The target was a bacterial TusA-related sulfurtransferase, with this sequence: MSEVLEFDEQVDITDKVCPLTFVTAKVAIEELDDGQVLAIRMNDGEPVQNVPRSFKEDGHKILKLNDNEDGTYTLFVRKVEE

The starting binder was this nanobody, numbered sequentially along its chain: QVQLQESGGGLVQPGGSLTLSCAASGYTFDDYNMGWFRQAPGKENEGVAAIHSLGILTTYADSVKGRFTISRDNAKDTVYLRMNSLKPEDTAIYYCASSKFSLSLKGEFDYWGQGTQVTVSS

Structure prediction before any mutation:
């Protein structure tokens, strides 16, 4: 069983397509305080590549990517102000 | 021109260990998920292991979990497959492959190497 990280907010983007996938996740993390954790559920494919990379490029910290074993993944990101 | 070149294959006894390497060139390695696939004589190609482009998740076929470890070194544009506790049924040609988008062992992979033979026999 995958270890579940605690998170402060969550968003599900499995019903979205690019660019709404990244935009939705970015809006969600912008509403968090520094150090808070966002959990983001997404489909395999474009989102699992682009969302982690975009958050890393914005300076946030990737904590974990979980395989949900149903074709989706959950990314845990800590917001870093800078 | 994209090239994936596998190495490290060979003959090994049951229970033995082997590490495969795959050197990539001609594209931005850091942007691609990498996978290892294998094909035994008379069988279909099967996914063995895959690793996310950032190295933040690895996936394994049930038949190799706990015995095989995929890793990557983005500074060297290289992906590895460390194989422990090898069994005769692991005998196959092993292929390195890369995918821009899919992390699934069942997904579409864009570039493929030529393969390296691994033979496990007593």

All structures and binding outcomes here came from computation, and none was measured.

The first variant put phenylalanine in place of Leu103, in the binder's CDR3, and it was predicted to bind more weakly than the starting design. The leucine had rested against the target's Tyr73 while its backbone hydrogen-bonded to the target's Asp44. Phenylalanine kept the tyrosine contact but lost that bond, perhaps because the larger, rigid ring displaced the backbone. The starting design remained our baseline.

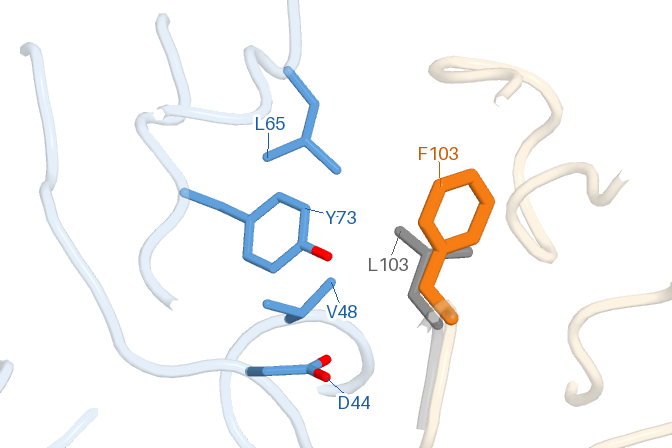
Phenylalanine (orange) in place of the binder's Leu103 (gray), with the target's Asp44, Val48, Leu65 and Tyr73 in blue. Dashes in these pictures mark polar contacts in a single prediction; only those that persist from model to model count as bonds in the text.

In CDR2, arginine in place of Ser53 came together with glutamate in place of Leu54, and predicted binding was far weaker. The serine had hydrogen-bonded to the target's Gln49 and Arg53, and the leucine had lain against its Pro52 and Arg53. The variant could not be placed reliably on the target, so we can only infer that long, charged side chains suited this stretch of helix poorly.

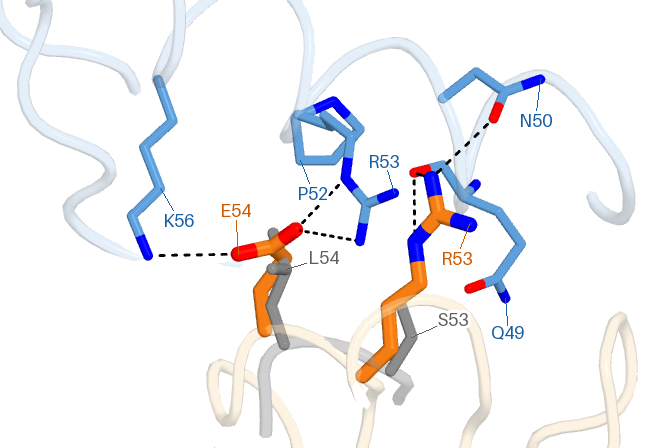
Arginine and glutamate in place of the binder's Ser53 and Leu54, with the target's Gln49, Pro52, Arg53 and Lys56.

Threonine in place of Ser102, in CDR3, gave a variant predicted to bind more tightly. Both residues offered a hydrogen bond to the target's Asp44, and threonine simply adds a methyl group. Elsewhere, the binder's Leu57 gained contact with the target's Asp67, while the binder's His52 lost a hydrogen bond to the target's Gln49. These shifts gave no clear explanation, though the branched side chain may have steadied the loop. This variant became the baseline.

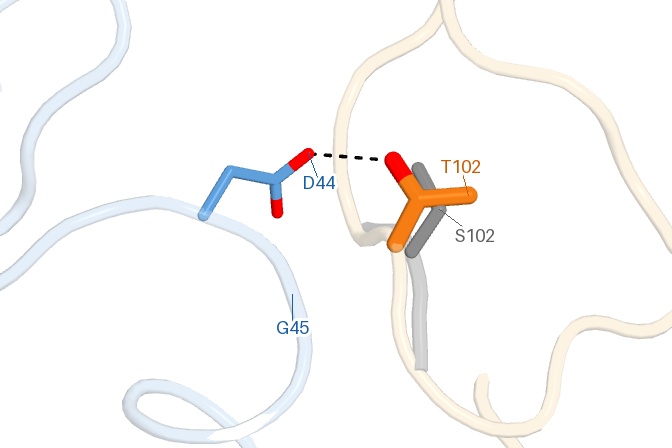
Threonine in place of the binder's Ser102, beside the target's Asp44 and Gly45.

On that background came arginine in place of Ser53 and aspartate in place of Ser104. The binder was now expected to bind much more weakly, and no dependable bound structure emerged. Arginine may have been too large for the serine's spot against the target's Gln49 and Arg53. In CDR3, Ser104 had only grazed the target's Asp44 and Tyr73, but an aspartate there could have been repelled by Asp44.

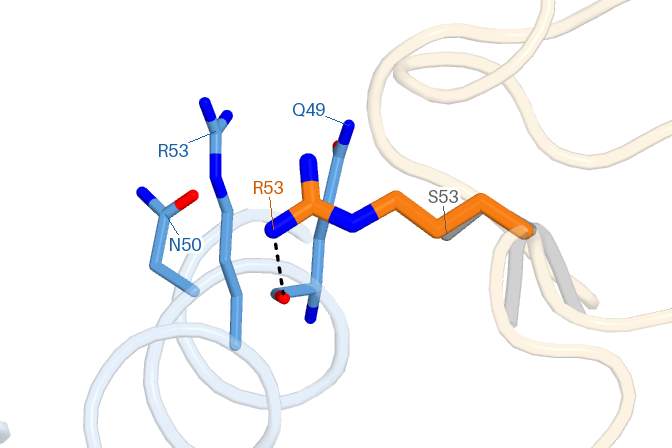
Arginine in place of the binder's Ser53, with the target's Gln49, Asn50 and Arg53.

Isoleucine in place of Asn33 in CDR1, with valine in place of Leu54 in CDR2, weakened predicted binding greatly. Isoleucine touched the target's Gln49, where asparagine had made a hydrogen bond. Valine kept leucine's contacts and added the target's Lys56 and Ile62. Around them, however, the binder's His52 shifted from the target's Leu65 toward Gln49 and Pro52, and the binder's Asp30 and Ser53 lost hydrogen bonds to the target's Arg53 and Gln49, respectively. The loops seemed to have settled differently, and either mutation could have caused that.

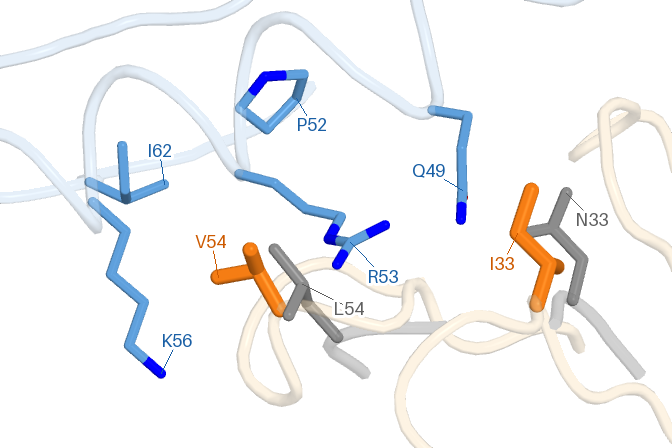
Isoleucine and valine in place of the binder's Asn33 and Leu54, with the target's Gln49, Pro52, Arg53, Lys56 and Ile62.

The next variant carried asparagine in place of Asp30 in CDR1 and tryptophan in place of Phe109 in CDR3, and it was predicted to bind more tightly. Position 30 kept its backbone hydrogen bond to the target's Arg53, and neither aromatic residue at 109 made lasting contact with the target. The binder's Phe101 did gain a contact with the target's Gln49. The benefit may therefore have been indirect, and it could not be assigned to either mutation. Both went into the baseline.

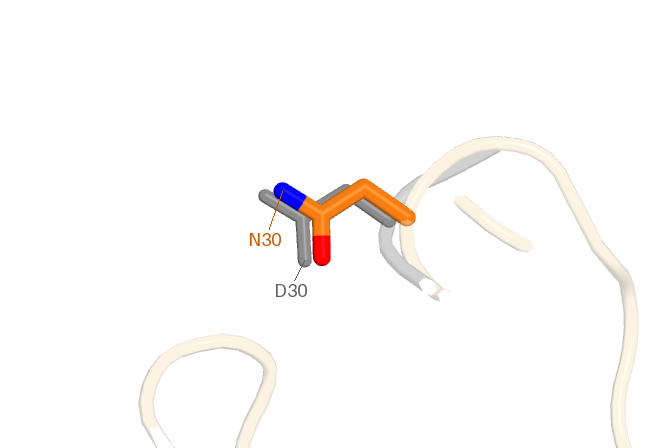
Asparagine in place of the binder's Asp30, with no target residue near enough to be shown.

With leucine in place of Phe101, in CDR3, predicted binding was about the same. The ring had covered the target's Gly45, Glu46 and Gln49, whereas leucine reached only Gly45. Apparently that broader coverage was not essential. The baseline kept its phenylalanine.

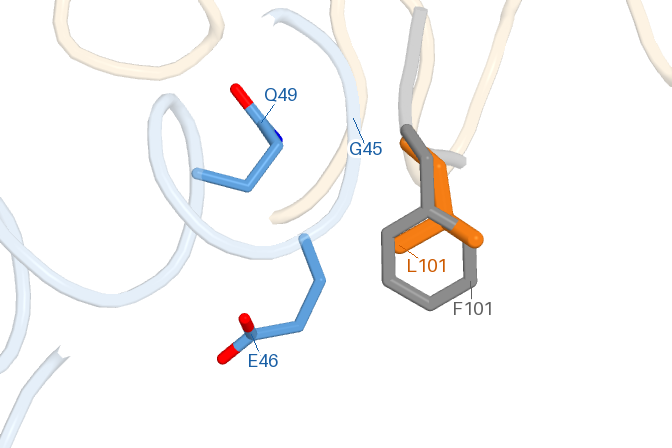
Leucine in place of the binder's Phe101, beside the target's Gly45, Glu46 and Gln49.

Phenylalanine in place of Leu57, combined with methionine in place of Phe101, was predicted to bind far more weakly. In CDR2, the new ring met the same target residues as the leucine: Leu65, Asp67 and Tyr73. Methionine touched the target's Glu46 and made a backbone-to-backbone hydrogen bond with Gly45, but the target's Gln49 lost both its contact with position 101 and its bond to the backbone of the binder's Lys100. That loss or crowding at 57 might explain the result.

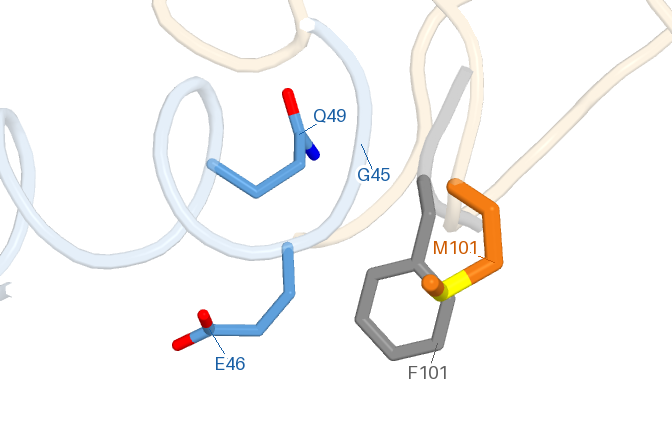
Methionine in place of the binder's Phe101, with the target's Gly45, Glu46 and Gln49.

Then came leucine in place of Ser53 and proline in place of Glu108, and modelled binding was much weaker. Leucine touched the target's Gln49 but, lacking a hydroxyl, could not reproduce serine's hydrogen bonds. Its neighbours let go too: the binder's Asn30 and Asp31 lost their backbone bonds to the target, and Leu54 came away from the target's Arg53. Position 108 had no persistent target contact before or after, although proline could have reshaped CDR3.

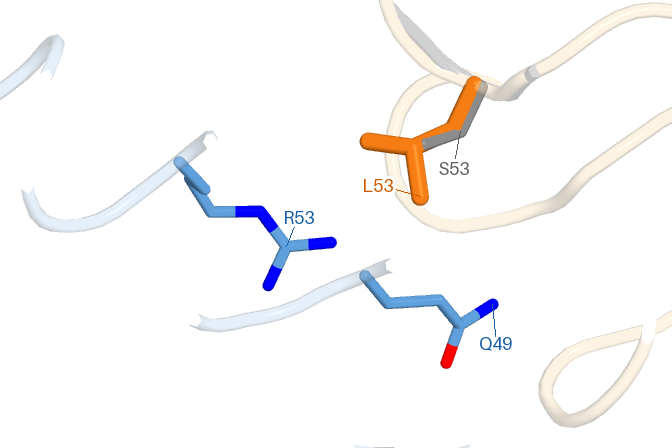
Leucine in place of the binder's Ser53, beside the target's Gln49 and Arg53.

A variant with only phenylalanine in place of His52, in CDR2, was predicted to bind much more weakly. Histidine had hydrogen-bonded to the backbone of the target's Val48 while leaning on its Leu65. No trustworthy arrangement of the new complex was found. Phenylalanine is somewhat larger and has no ring nitrogens, which suggests that this site depended on histidine's compact shape and the placement of its polar atoms.

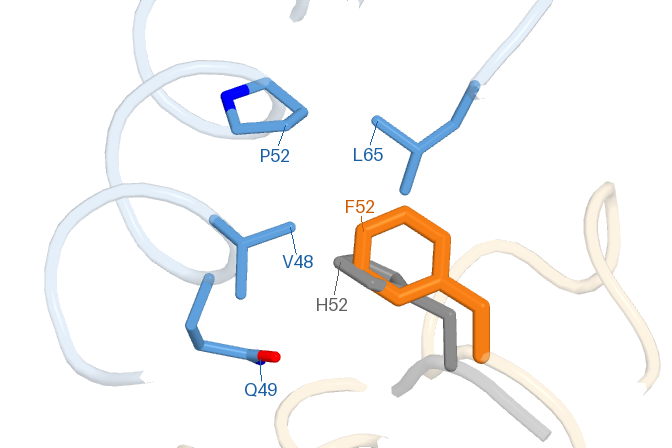
Phenylalanine in place of the binder's His52, with the target's Val48, Gln49, Pro52 and Leu65.

Glutamate in place of Asn30, in CDR1, left predicted binding essentially unchanged. The hydrogen bond to the target's Arg53 came from the binder's backbone, which probably explains why it survived a change of side chain. The negative charge brought no evident benefit, and asparagine stayed.

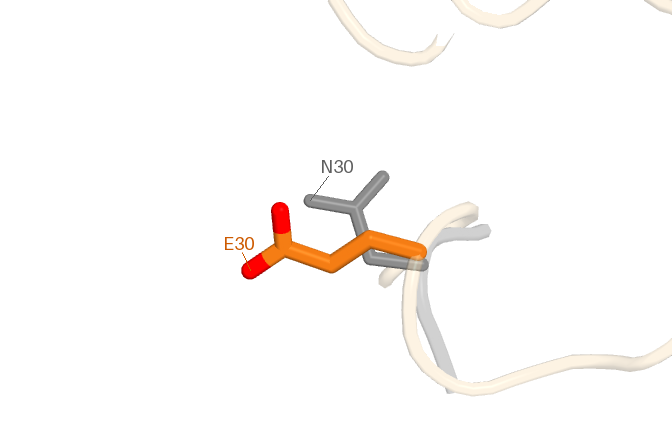
Glutamate in place of the binder's Asn30, with no target residue close enough to appear.

With leucine in place of Thr59 in CDR2 and asparagine in place of Ser104 in CDR3, the nanobody was expected to bind more weakly. Position 59 still rested on the target's Asp67, and position 104 still only brushed its Asp44 and Tyr73, so the mutated sites explained little. The binder's Leu103, however, lost a contact with the target's Val48 that it had in the baseline, and that may have contributed.

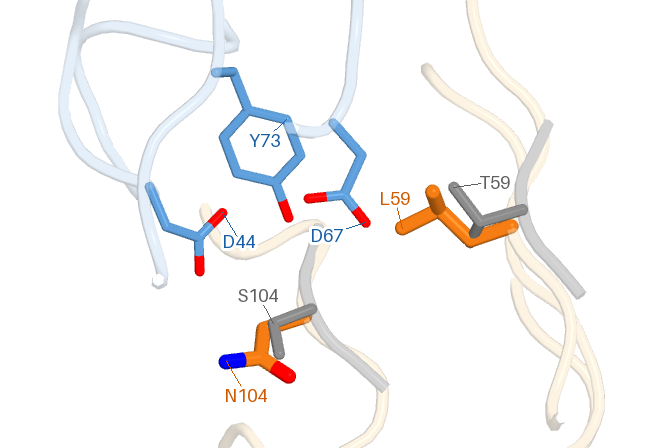
Leucine and asparagine in place of the binder's Thr59 and Ser104, with the target's Asp44, Asp67 and Tyr73.

Lysine in place of Ser53 and alanine in place of Thr59, both in CDR2, made predicted binding far weaker. The bound structure was too uncertain to read new contacts from. Lysine probably could not fit where serine had bonded to the target's Gln49 and Arg53, and it would bring a positive charge near that arginine. Alanine may also have given up threonine's contact with the target's Asp67.

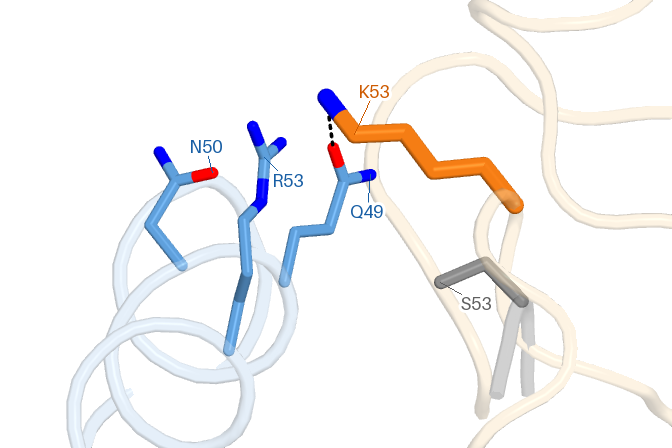
Lysine in place of the binder's Ser53, with the target's Gln49, Asn50 and Arg53.

Methionine in place of Asn30, paired with tyrosine in place of His52, was predicted to bind much more weakly, with no reliable placement on the target. Position 30 had reached the target's Arg53 through its backbone and had tolerated glutamate. Suspicion therefore fell on the tyrosine, whose larger ring seemed unlikely to reproduce histidine's bond to the backbone of the target's Val48, though this pair could not prove it.

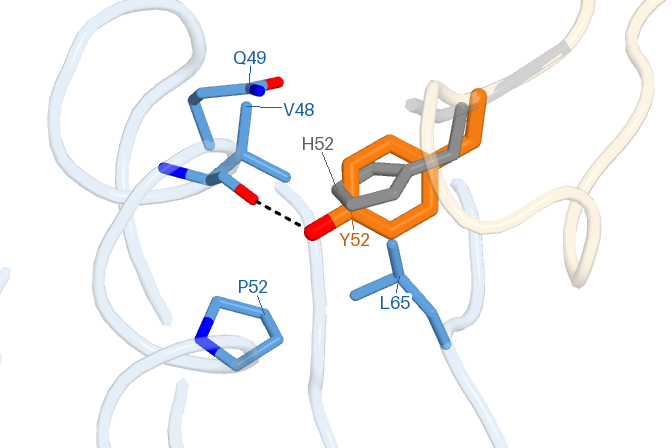
Tyrosine in place of the binder's His52, with the target's Val48, Gln49, Pro52 and Leu65.

Serine in place of Asp31, in CDR1, made no appreciable difference to computed binding. The backbone hydrogen bond to the target's Gln49 persisted. In the starting design the aspartate had also formed a salt bridge with the target's Arg53, which serine cannot do, so that charge appeared dispensable. The baseline retained aspartate.

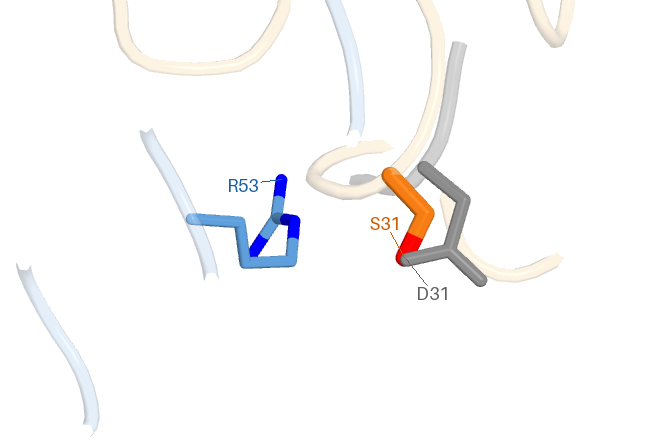
Serine in place of the binder's Asp31, beside the target's Arg53.

Back in CDR3, tyrosine in place of Phe101 and isoleucine in place of Leu103 gave a variant predicted to bind about as tightly as the baseline. Tyrosine lay over the target's Gly45 and Glu46 but missed Gln49. Isoleucine preserved the backbone bond to the target's Asp44 and the packing against Val48 and Tyr73. These conservative mutations left most contacts intact, and the pair was not adopted.

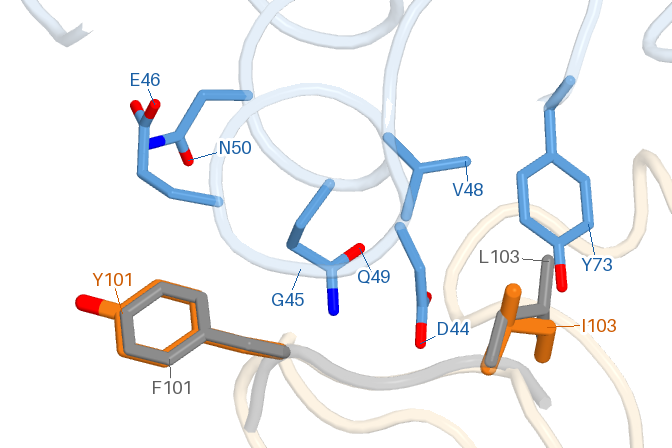
Tyrosine and isoleucine in place of the binder's Phe101 and Leu103, with the target's Asp44, Gly45, Glu46, Val48, Gln49 and Tyr73.

Predicted binding also held level with glutamine in place of Leu103 and asparagine in place of Ser104. Glutamine still sat against the target's Val48 and Tyr73, and it hydrogen-bonded to Asp44 and the backbone of Gly45. Asparagine bonded to the target's Asp44 and Tyr73, but the binder's Thr102 lost its own bond to Asp44. New hydrogen bonds must repay the cost of shedding water and displacing old partners, and these may only have broken even. The baseline stood.

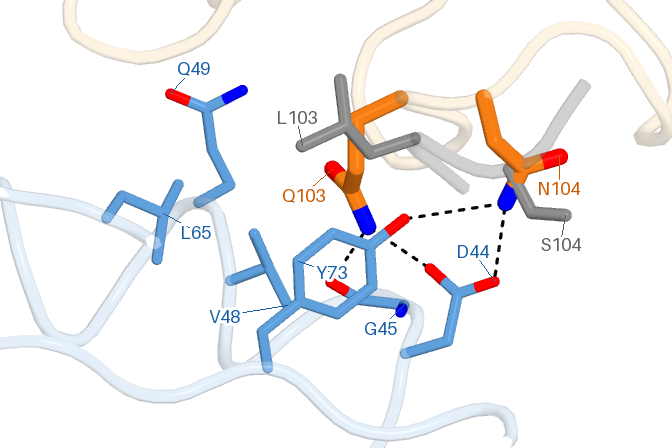
Glutamine and asparagine in place of the binder's Leu103 and Ser104, with the target's Asp44, Gly45, Val48 and Tyr73.

Histidine in place of Asn33, together with tyrosine in place of Phe101, was predicted to bind more tightly. Histidine packed against the target's Gln49 instead of hydrogen-bonding to it, and tyrosine kept the ring's contacts with the target's Gly45, Glu46 and Gln49. Rings from CDR1 and CDR3 may have enclosed that glutamine more snugly. Tyrosine had brought no gain alongside Ile103, but neither mutation was tested alone, so the credit belonged to the pair. This became the baseline.

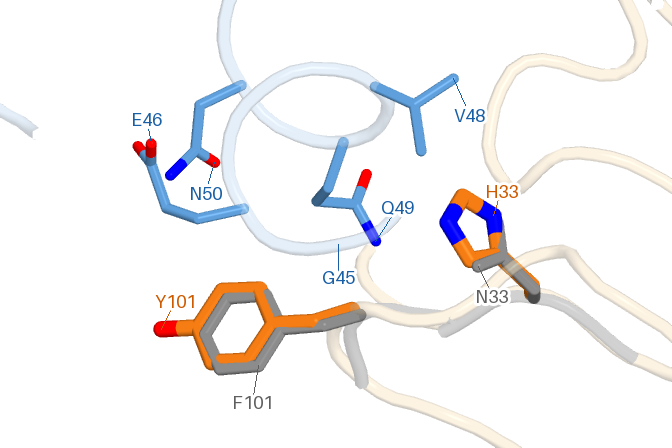
Histidine and tyrosine in place of the binder's Asn33 and Phe101, with the target's Gly45, Glu46 and Gln49.

Alanine in place of Ser99 and glycine in place of Thr102, both in CDR3, weakened predicted binding. Position 99 only skimmed the target's Gln49 either way. Glycine lost threonine's hydrogen bond to the target's Asp44 and made just faint contact with Asp44 and Gly45, and it may also have loosened the loop. A new backbone bond from the binder's Ser104 to Asp44 apparently did not compensate, and the variant was set aside.

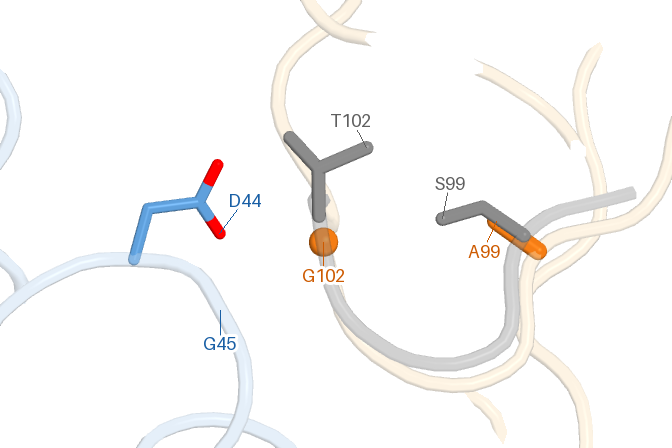
Alanine and glycine in place of the binder's Ser99 and Thr102, with the target's Asp44 and Gly45.

The best design overall thus carried asparagine in place of Asp30, histidine in place of Asn33, tyrosine in place of Phe101, threonine in place of Ser102 and tryptophan in place of Phe109. It was predicted to bind far more tightly than the starting nanobody, and its interface was modelled with confidence.

Here is its sequence: QVQLQESGGGLVQPGGSLTLSCAASGYTFNDYHMGWFRQAPGKENEGVAAIHSLGILTTYADSVKGRFTISRDNAKDTVYLRMNSLKPEDTAIYYCASSKYTLSLKGEWDYWGQGTQVTVSS

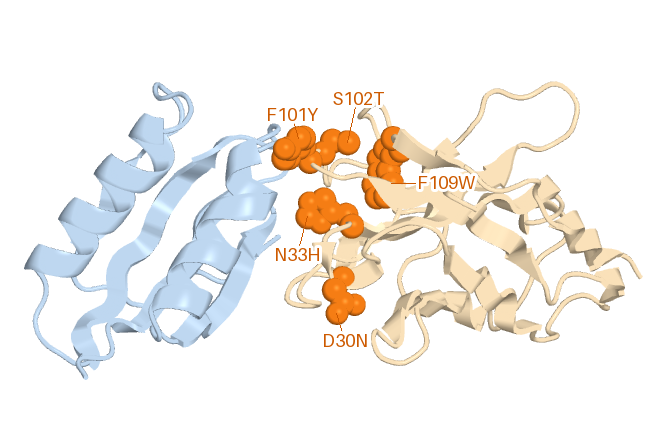
The whole final complex, with the target in pale blue, the binder in pale orange and the side chains that differ from the start as orange spheres.

So what did this target want from a binder? Along its helix from Val48 to Arg53, the predictions favored compact polar residues in CDR2: histidine at binder position 52, bonding to the backbone of the target's Val48, and serine at 53, bonding to the target's Gln49 and Arg53. Beside them, the binder's aliphatic Leu54, Ile56 and Leu57 covered the target's Pro52, Ile62, Leu65 and Tyr73, while Thr59 met the target's Asp67.

Around the target's Gln49, the predictions favored histidine at binder position 33 paired with tyrosine at 101. At the target's Asp44, they favored threonine at 102 and a backbone bond from 103, whose leucine lay against the target's Val48 and Tyr73. Isoleucine and glutamine were tolerated there in paired mutations. Binder positions 30 and 31 bonded through their backbones and allowed some variety, and Asn30 was favored together with Trp109, which lay outside the interface.

The things to avoid, by these predictions, were phenylalanine or tyrosine at binder position 52, phenylalanine at 103, and probably long side chains at 53 and glycine at 102. Of those, only the phenylalanines were tested alone. Extra hydrogen bonds did not by themselves bring tighter predicted binding, and every improvement left the CDR2 sequence intact.